Biochemist: The target is a bacterial acyl-CoA hydrolase: MDQQSSDQAGQSASSKPLQVESKYVRETRCFKTSRVFPTDVNNHNTLFGGKLMSYIDDIASITASKLCRVDTVTASTDSVDFLYPINPTDSVTLESFVTWTGRSSMEIFVKVIREDLKTGEKRIAATAFLTFVAIGEDNHKVQVPTVIPETEEEKKLHETAPSRAAMRRQRREESKEFADYLTTEYPWE

The starting binder is a nanobody, numbered sequentially along its chain: DVQLVESGGGLVQPGGSLRLSCAASGFTFSIAAMGWFRQAPGKEREFIGGINFRIDITYYAVSVKGRFTISRDNSKNTLYLQMNSLRPEDTAVYYCAASRQNIGVDEDEVDYWGQGTLVTVSS

Predicted starting complex, target first:
């Protein structure tokens, strides 16, 4: 485990090389197909939005685990774009894969495809980018493998990831400054 | 271990060009990615672009895309930064960086840094 669980002389503690240096993007790919039921969609589309976001986070967490094989946490939901309405009679398929990795972080793309079950027509209904971080048993960040893109879509997403990461870093810094002005006091306190 | 030595910096007029070089020596087998950062006076170090040798894809920050080009020699021991259409805001110390894994905007991903080379764009 770590250096404190061993009594052998000369044993090196935490500087061992990464055992898996890279994985193909395809090794992280996950799919989930669900029917849209009336209880999940209403006239105002409010519960639908929350339900879809839950689906997105759930499948992204599985993708993160396929890459790193340790516990992960969602660091941010970087963007969710709703592009096409999803009707109660549609099915939805979510496709999730890792686009880029930092040292302990993973950018994950989720593509949401709706299919009209009567006609077979498909459309991209939503896209999302999320950032997950790999966490060891002691709640420490752990290094993750890099990803190797193969398809043109994967390569494009990989190539553009550093620009998205720069925007996330800037937004995070601005959010910290904004949070300094926020209060936890309720108006009646 | 690994040493990175930049060269090619200097004074250039706006609209001009410069080519920076970064020579890697030592245990270079361990390097999987290389890239360039820059730091203007009083500012944080900024990612410019990089290449991951495993996939042979180059990538660039938005601020330099279309003007700067990263390339390498066949031995993969020298990285180049061709800078065209230079502007006064490109004035900075330019650093070569290398990593055993990957290089992006986070400096924590960098395992080895060069000493830096000064580029001044001024009329």
């Amino acid at each position: 485990m770590d250096q404190q669980s061993s009594d052998q002389a000369g044993q090196s503690a935490s500087s061992k090389p990464l055992q898996v240096e890279s994985k193909y993007v395809r090794e992280t790919r996950c799919f989930k197909t669900s029917r849209v039921f009336p209880t999940d969609v209403n006239n105002h589309n409010t519960l639908f939005g929350g339900k879809l976001m839950s689906y997105i986070d759930d499948i992204a967490s599985i993708t993160a685990s396929k890459l790193c094989r340790v516990d992960t946490v969602t660091a941010s939901t970087d963007s969710v774009d709703f592009l096409y309405p999803i009707n109660p009679t549609d099915s939805v398929t979510l496709e999730s894969f890792v686009t880029w990795t930092g040292r302990s972080s993973m950018e994950i793309f989720v593509k949401v495809i709706r299919e009209d079950l009567k006609t077979g027509e498909k459309r991209i209904a939503a896209t999302a980018f999320l950032t997950f971080v790999a966490i060891g048993e002691d709640n420490h960040k752990v290094q993750v493998p890099t990803v190797i893109p193969e398809t043109e879509e994967e390569k494009k997403l990989h190539e553009t990831a550093p620009s998205r990461a720069a925007m996330r870093r800037q937004r995070r810094e601005e959010s910290k400054e904004f949070a300094d002005y926020l209060t936890t006091e309720y108006p009646w306190e | 271990d690994v040493q990175l030595v930049e060269s090619g910096g200097g004074l250039v007029q706006p609209g001009g060009s410069l080519r920076l070089s970064c020579a890697a020596s030592g245990f270079t087998f361990s390097i999987a990615a290389m890239g360039w950062f820059r730091q203007a006076p009083g500012k944080e170090r900024e990612f410019i672009g990089g290449i991951n040798f495993r996939i042979d894809i180059t990538y660039y920050a938005v601020s330099v895309k279309g003007r700067f080009t990263i390339s390498r020699d066949n031995s993969k021991n020298t990285l180049y930064l061709q800078m065209n259409s230079l502007r006064p805001e490109d004035t900075a110390v330019y650093y070569c960086a290398a990593s055993r894994q990957n290089i992006g905007v986070d400096e924590d991903e960098v395992d080895y840094w060069g000493q830096g080379t000064l580029v001044t764009v001024s009329s």

Structural biologist: None of these binders has been made or tested, so every structure and binding effect is a prediction.

Biochemist: Does the binder's F29R variant bind the target less or more avidly than the starting design?

Structural biologist: About equally avidly, by prediction, so the starting design remains the current lead. Position 29 lies in CDR1, where neither the aromatic phenylalanine nor the charged arginine keeps up any contact with the target.

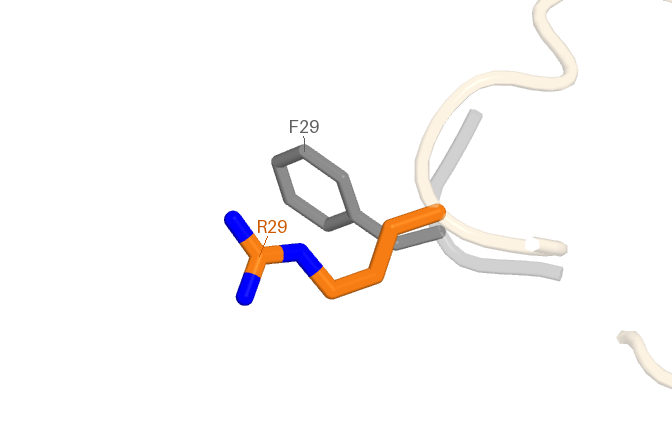
F29R is shown with the old side chain gray and the new one orange; target residues, blue in close-ups, are too distant to appear. In every panel, a dashed line is a polar contact in that particular model; only those that persist from model to model count as bonds in the text.

Biochemist: With Q101H, would the binder hold the target more firmly?

Structural biologist: Yes, more firmly in the model, and this becomes the current lead. In CDR3, the glutamine rests against target Q143. Histidine keeps that contact, adds a hydrogen bond to it, and reaches target V20 and T146. A flat, polar ring plausibly suits this patch because it can pack and hydrogen-bond at once.

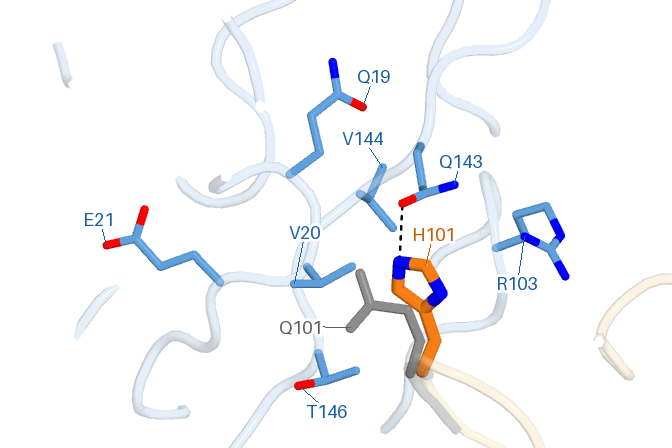
Q101H is shown among target residues including V20, Q143 and T146.

Biochemist: What is the expected binding outcome of D111Q?

Structural biologist: Probably greatly diminished binding. The binder's D111, in CDR3, forms a salt bridge with target R103. Neutral glutamine cannot supply that charge pairing, which may explain the drop, although the variant cannot be placed reliably on the target.

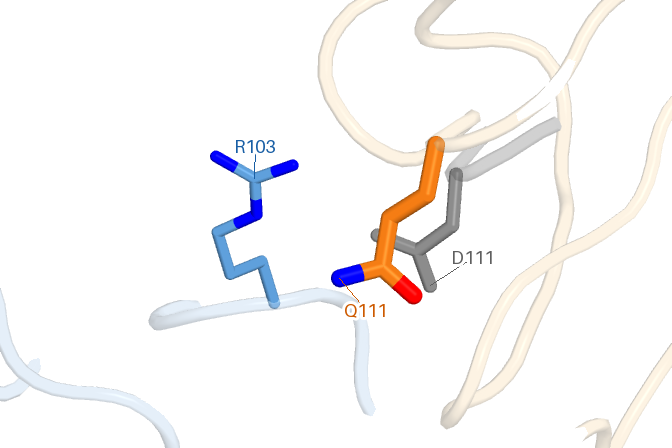
D111Q is shown beside target R103.

Biochemist: Is I57R+T58Y+R100Q worth synthesizing if my goal is tighter binding?

Structural biologist: No, it is predicted to bind worse. In CDR2, I57 lies against target K155 and T58 grazes target E159, while R100 in CDR3 just brushes target V20. Arginine beside a lysine could be repelled, but the new arrangement is uncertain and no single edit can be blamed.

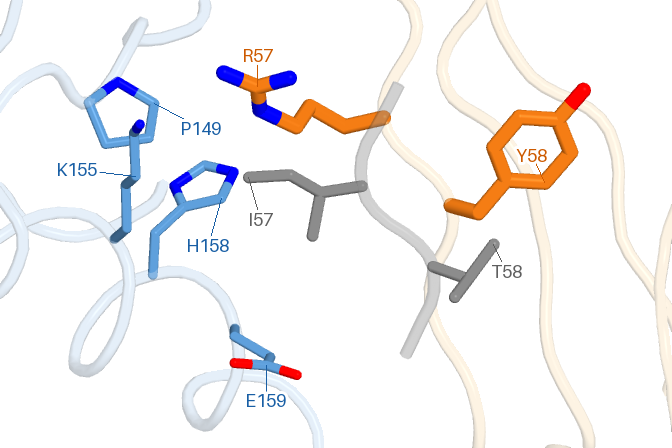
I57R and T58Y are shown with target P149, K155, H158 and E159.

Biochemist: If the binder carried H101I+N102L+D106W, would its binding get stronger?

Structural biologist: No, it is expected to weaken sharply. All three sit in CDR3: H101 hydrogen-bonds to target Q143, N102 leans on target W100, and D106 has no lasting partner. Replacing polar side chains with hydrophobic ones removes hydrogen-bonding groups and may reshape the loop, but no dependable binding geometry emerges to confirm that.

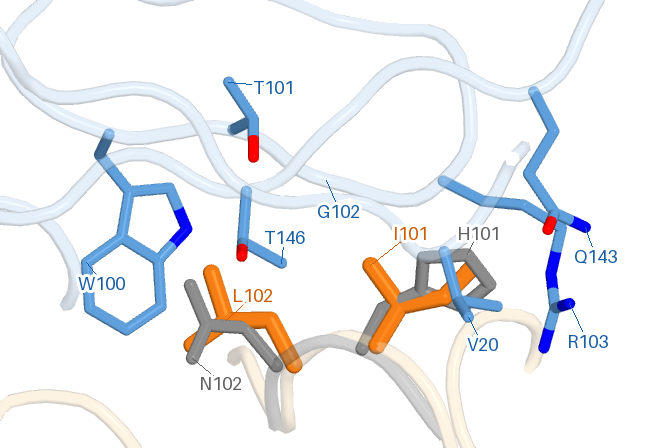
H101I and N102L are overlaid on the earlier design's pose, near target V20, W100, Q143 and T146.

Biochemist: Does R100K+N102G+I103R tend to improve or spoil binding?

Structural biologist: It spoils predicted binding badly. Of these CDR3 residues, N102 sits against target W100, while R100 and I103 only skim target V20 and W100, respectively. Glycine may loosen the loop, and arginine brings charge to a nonpolar position. The variant's placement is unresolved, so both explanations are tentative.

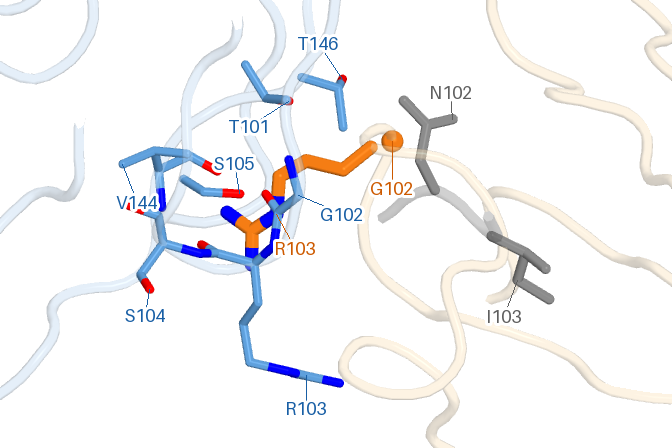
I103R and N102G are overlaid on the earlier design's pose, near target T101, G102, R103 and T146.

Biochemist: Does I55L+G104F+E107M bind less or more avidly than the current lead?

Structural biologist: Far less avidly, the prediction says. I55 in CDR2 nestles against target I148, P149 and H158. In CDR3, G104 lightly touches target W100, and E107 makes no stable contact. Leucine branches differently and phenylalanine needs much more room than glycine, so poor fit is plausible, though there is no trustworthy complex to inspect.

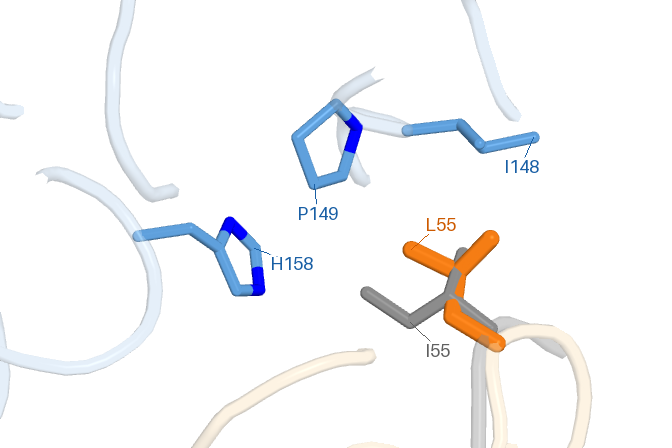
I55L is overlaid on the earlier design's pose, with target I148, P149 and H158.

Biochemist: Would E109R make the binder hold on more firmly?

Structural biologist: No, much less firmly, as modelled. E109 in CDR3 lies against target G102 and has a backbone hydrogen bond with target R103. The variant finds no convincing position, but reversing the charge beside that target arginine is a likely source of repulsion.

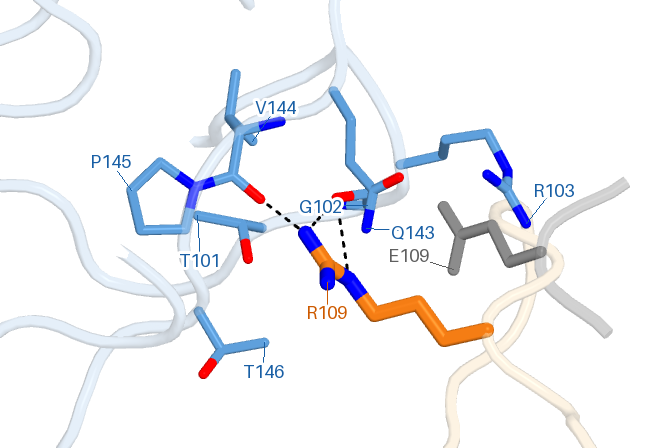
E109R is shown with target residues including G102, R103 and Q143.

Biochemist: What outcome should I expect from D111E?

Structural biologist: Greatly diminished binding is predicted. Glutamate retains the negative charge that pairs with target R103, yet the model no longer settles on a binding mode. Since glutamine also fares poorly, the inference is that this lead needs aspartate's shorter reach, and charge alone is not enough.

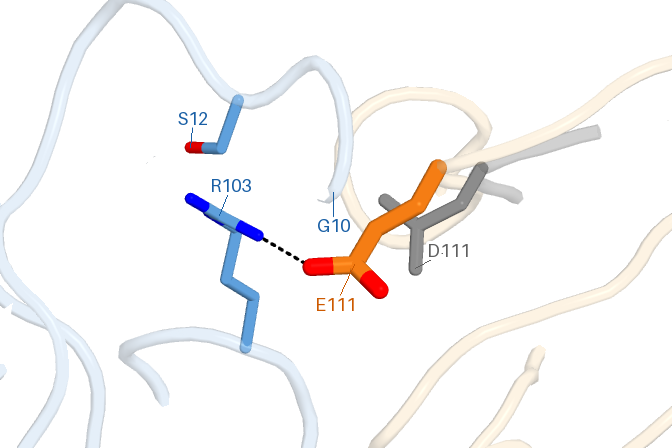
D111E is shown with target G10, S12 and R103.

Biochemist: Is I55D+H101Q+V105M worth making for tighter binding?

Structural biologist: No, its computed binding is far worse. I55D puts a charge where the binder meets target I148 and P149, and H101Q undoes the earlier gain. V105 in CDR3 fits against target A165 and A166, with a backbone hydrogen bond to target R169, and methionine may be too long there. Any of these could contribute, as the new contacts are unclear.

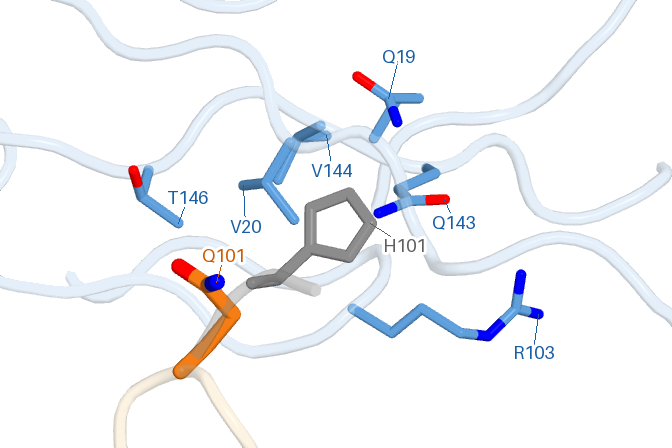
H101Q is shown with target residues including V20, Q143 and T146.

Biochemist: If the binder carried H101L, would binding get stronger?

Structural biologist: No, it is predicted to weaken. Leucine might still pack near target V20 and T146, but its side chain cannot reproduce histidine's hydrogen bond to target Q143. That suggests polarity matters here, although how this variant docks is uncertain.

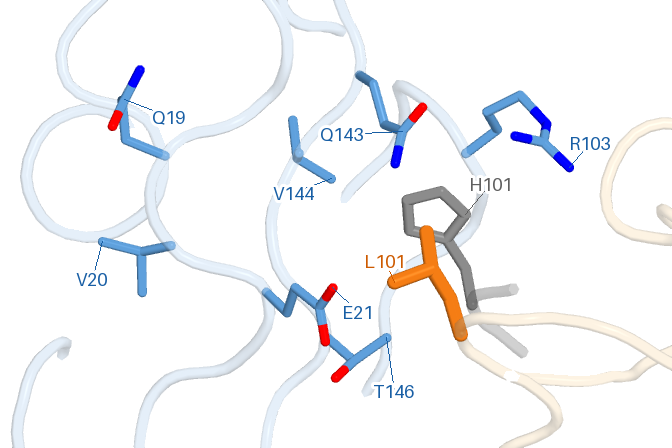
H101L is shown amid target V20, Q143, V144 and T146.

Biochemist: Does R54G+Y59F+D111G improve or spoil binding?

Structural biologist: It is expected to spoil it severely. In the current lead's CDR2, R54 only grazes target S22, while Y59 rests on target W100 and P162. The edits remove tyrosine's hydroxyl, introduce flexible glycines and delete the aspartate that pairs with target R103. That last loss echoes the other D111 variants, but the effects cannot be separated and the modelled complex is unreliable.

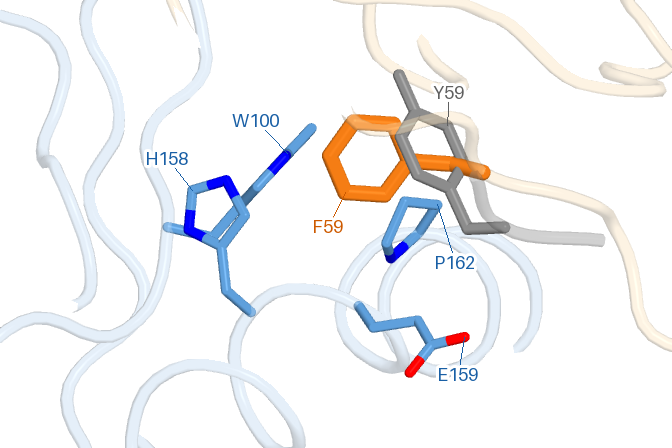
Y59F is shown with target W100, H158, E159 and P162.

Biochemist: Does H101Y bind less or more avidly than the current lead?

Structural biologist: Much less avidly, by prediction. Tyrosine offers a ring and a hydrogen-bonding group, as histidine does, but it is larger and holds that group farther out. It may fit poorly among target V20, Q143 and T146, though no well-defined placement shows this directly.

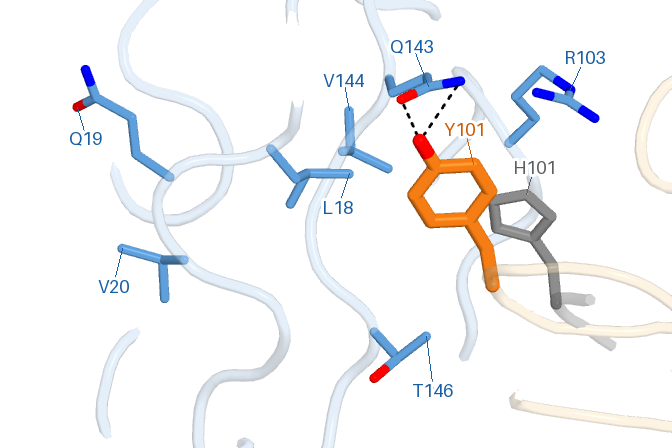
H101Y is shown with target residues including L18, V20, Q143 and T146.

Biochemist: With F29R+S30D+H101R, would the binder hold the target more firmly?

Structural biologist: Yes, far more firmly in the prediction, and all three edits pass into the current lead. R101 still lies against target Q143 and T146. It gives up histidine's contact with target V20 and hydrogen bond to Q143, and instead bonds to the target backbone at G102 and V144. Arginine's flexible stem and hydrogen-donating tip seem well suited to reaching backbone carbonyls.

Elsewhere, binder I57 and Y59 gain packing against target H158, and Y59 also hydrogen-bonds to it. Target R103 loses its salt bridge with binder D111 and a backbone hydrogen bond with binder E109, so neither appears essential in this arrangement. Binder positions 29 and 30 have no persistent contacts before or after, and F29R alone changes little. H101R is therefore the likeliest contributor, but no variant isolates it.

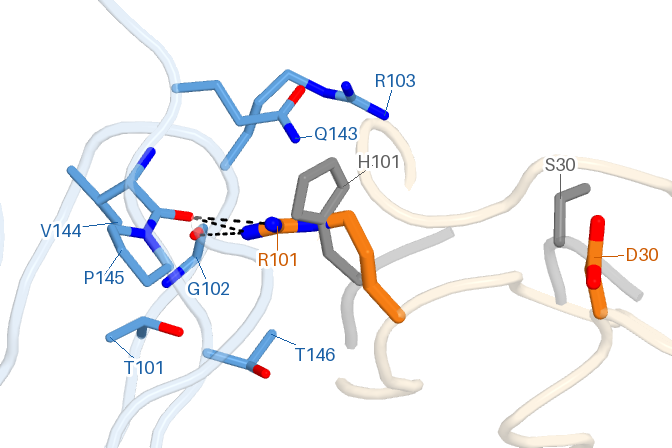
H101R and S30D are shown with target residues including G102, Q143, V144 and T146.

Biochemist: What is the expected binding outcome of N52D?

Structural biologist: Probably much diminished binding. Neither side chain at this CDR2 position steadily engages the target, so direct contacts do not explain it. Other contacts shift: binder R54 gains a hydrogen bond to target T146, while binder N102 meets that threonine and bonds to the backbone of target T101. Binder I57, V105 and E109 lose their packing against target H158, A166 and R103, respectively. The added charge may act indirectly by rearranging the loops.

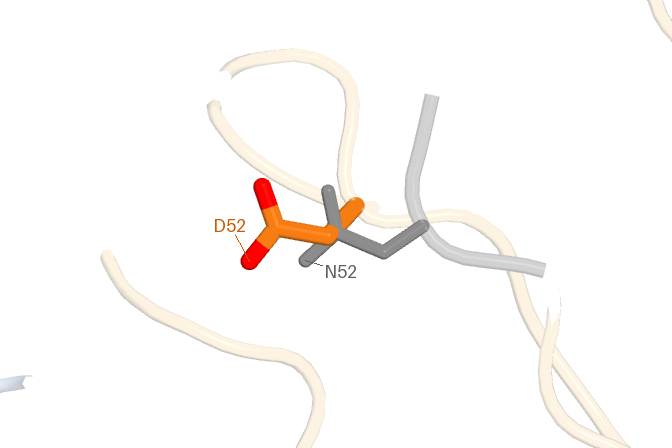
N52D is shown with no target residue near enough to draw.

Biochemist: Is T28I worth synthesizing for tighter binding?

Structural biologist: Probably not; predicted binding looks about the same, and the edit is not kept. Neither threonine nor isoleucine at this CDR1 position makes sustained contact, so the extra hydrophobic surface apparently has nothing on the target to settle against.

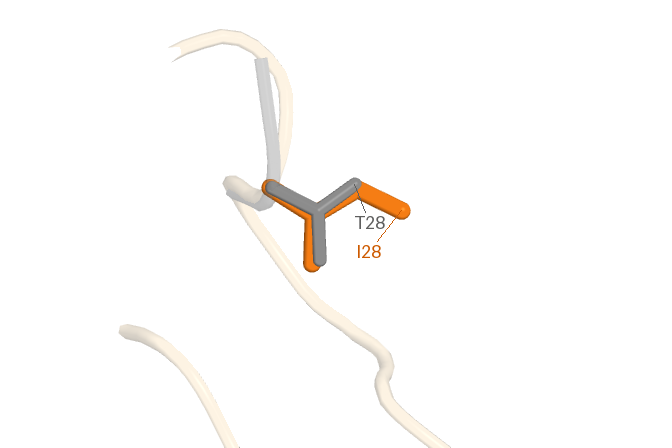
T28I is shown without target residues, as none lies close by.

Biochemist: Which design comes out best overall?

Structural biologist: The one carrying F29R+S30D+Q101R relative to the start, having reached arginine by way of histidine. Its interface is modelled with confidence, and its predicted binding is far better than the starting design's. Its sequence is: DVQLVESGGGLVQPGGSLRLSCAASGFTRDIAAMGWFRQAPGKEREFIGGINFRIDITYYAVSVKGRFTISRDNSKNTLYLQMNSLRPEDTAVYYCAASRRNIGVDEDEVDYWGQGTLVTVSS

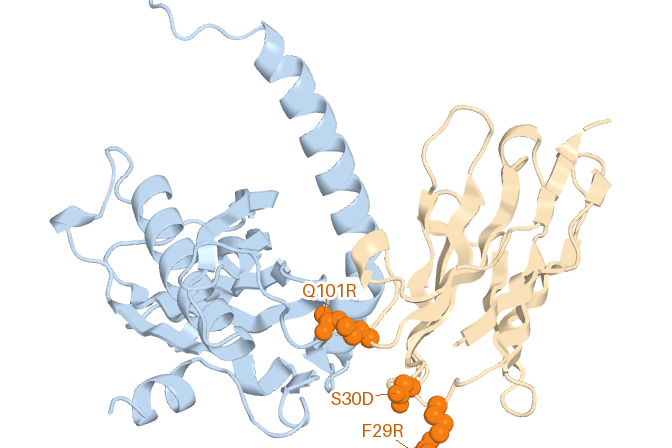
The whole final complex is shown with the target pale blue, the binder pale orange and the side chains that differ from the start as orange spheres.

Biochemist: What does this target want from a binder?

Structural biologist: The predictions favor an interface carried by CDR2 and CDR3. At binder position 101 they favor a hydrogen-bond donor that also packs well, with arginine reaching the target backbone at G102 and V144 in the best design. Binder N102 lies against target W100, compact V105 fits the helical surface at target A165 and A166, and acidic D108 and E109 meet the target loop around R103. In CDR2, the favored design keeps hydrophobic I55 and I57 over the target surface around P149 and H158, and aromatic Y59 against target W100 and P162, with a hydrogen bond to H158.

The predictions disfavor leucine or tyrosine at binder position 101, arginine at 109 and aspartate at 52. They also support keeping D111, although its salt bridge is absent from the best design. The single CDR1 edits make little difference, but N52D warns that a residue with no direct contact is not necessarily free to change.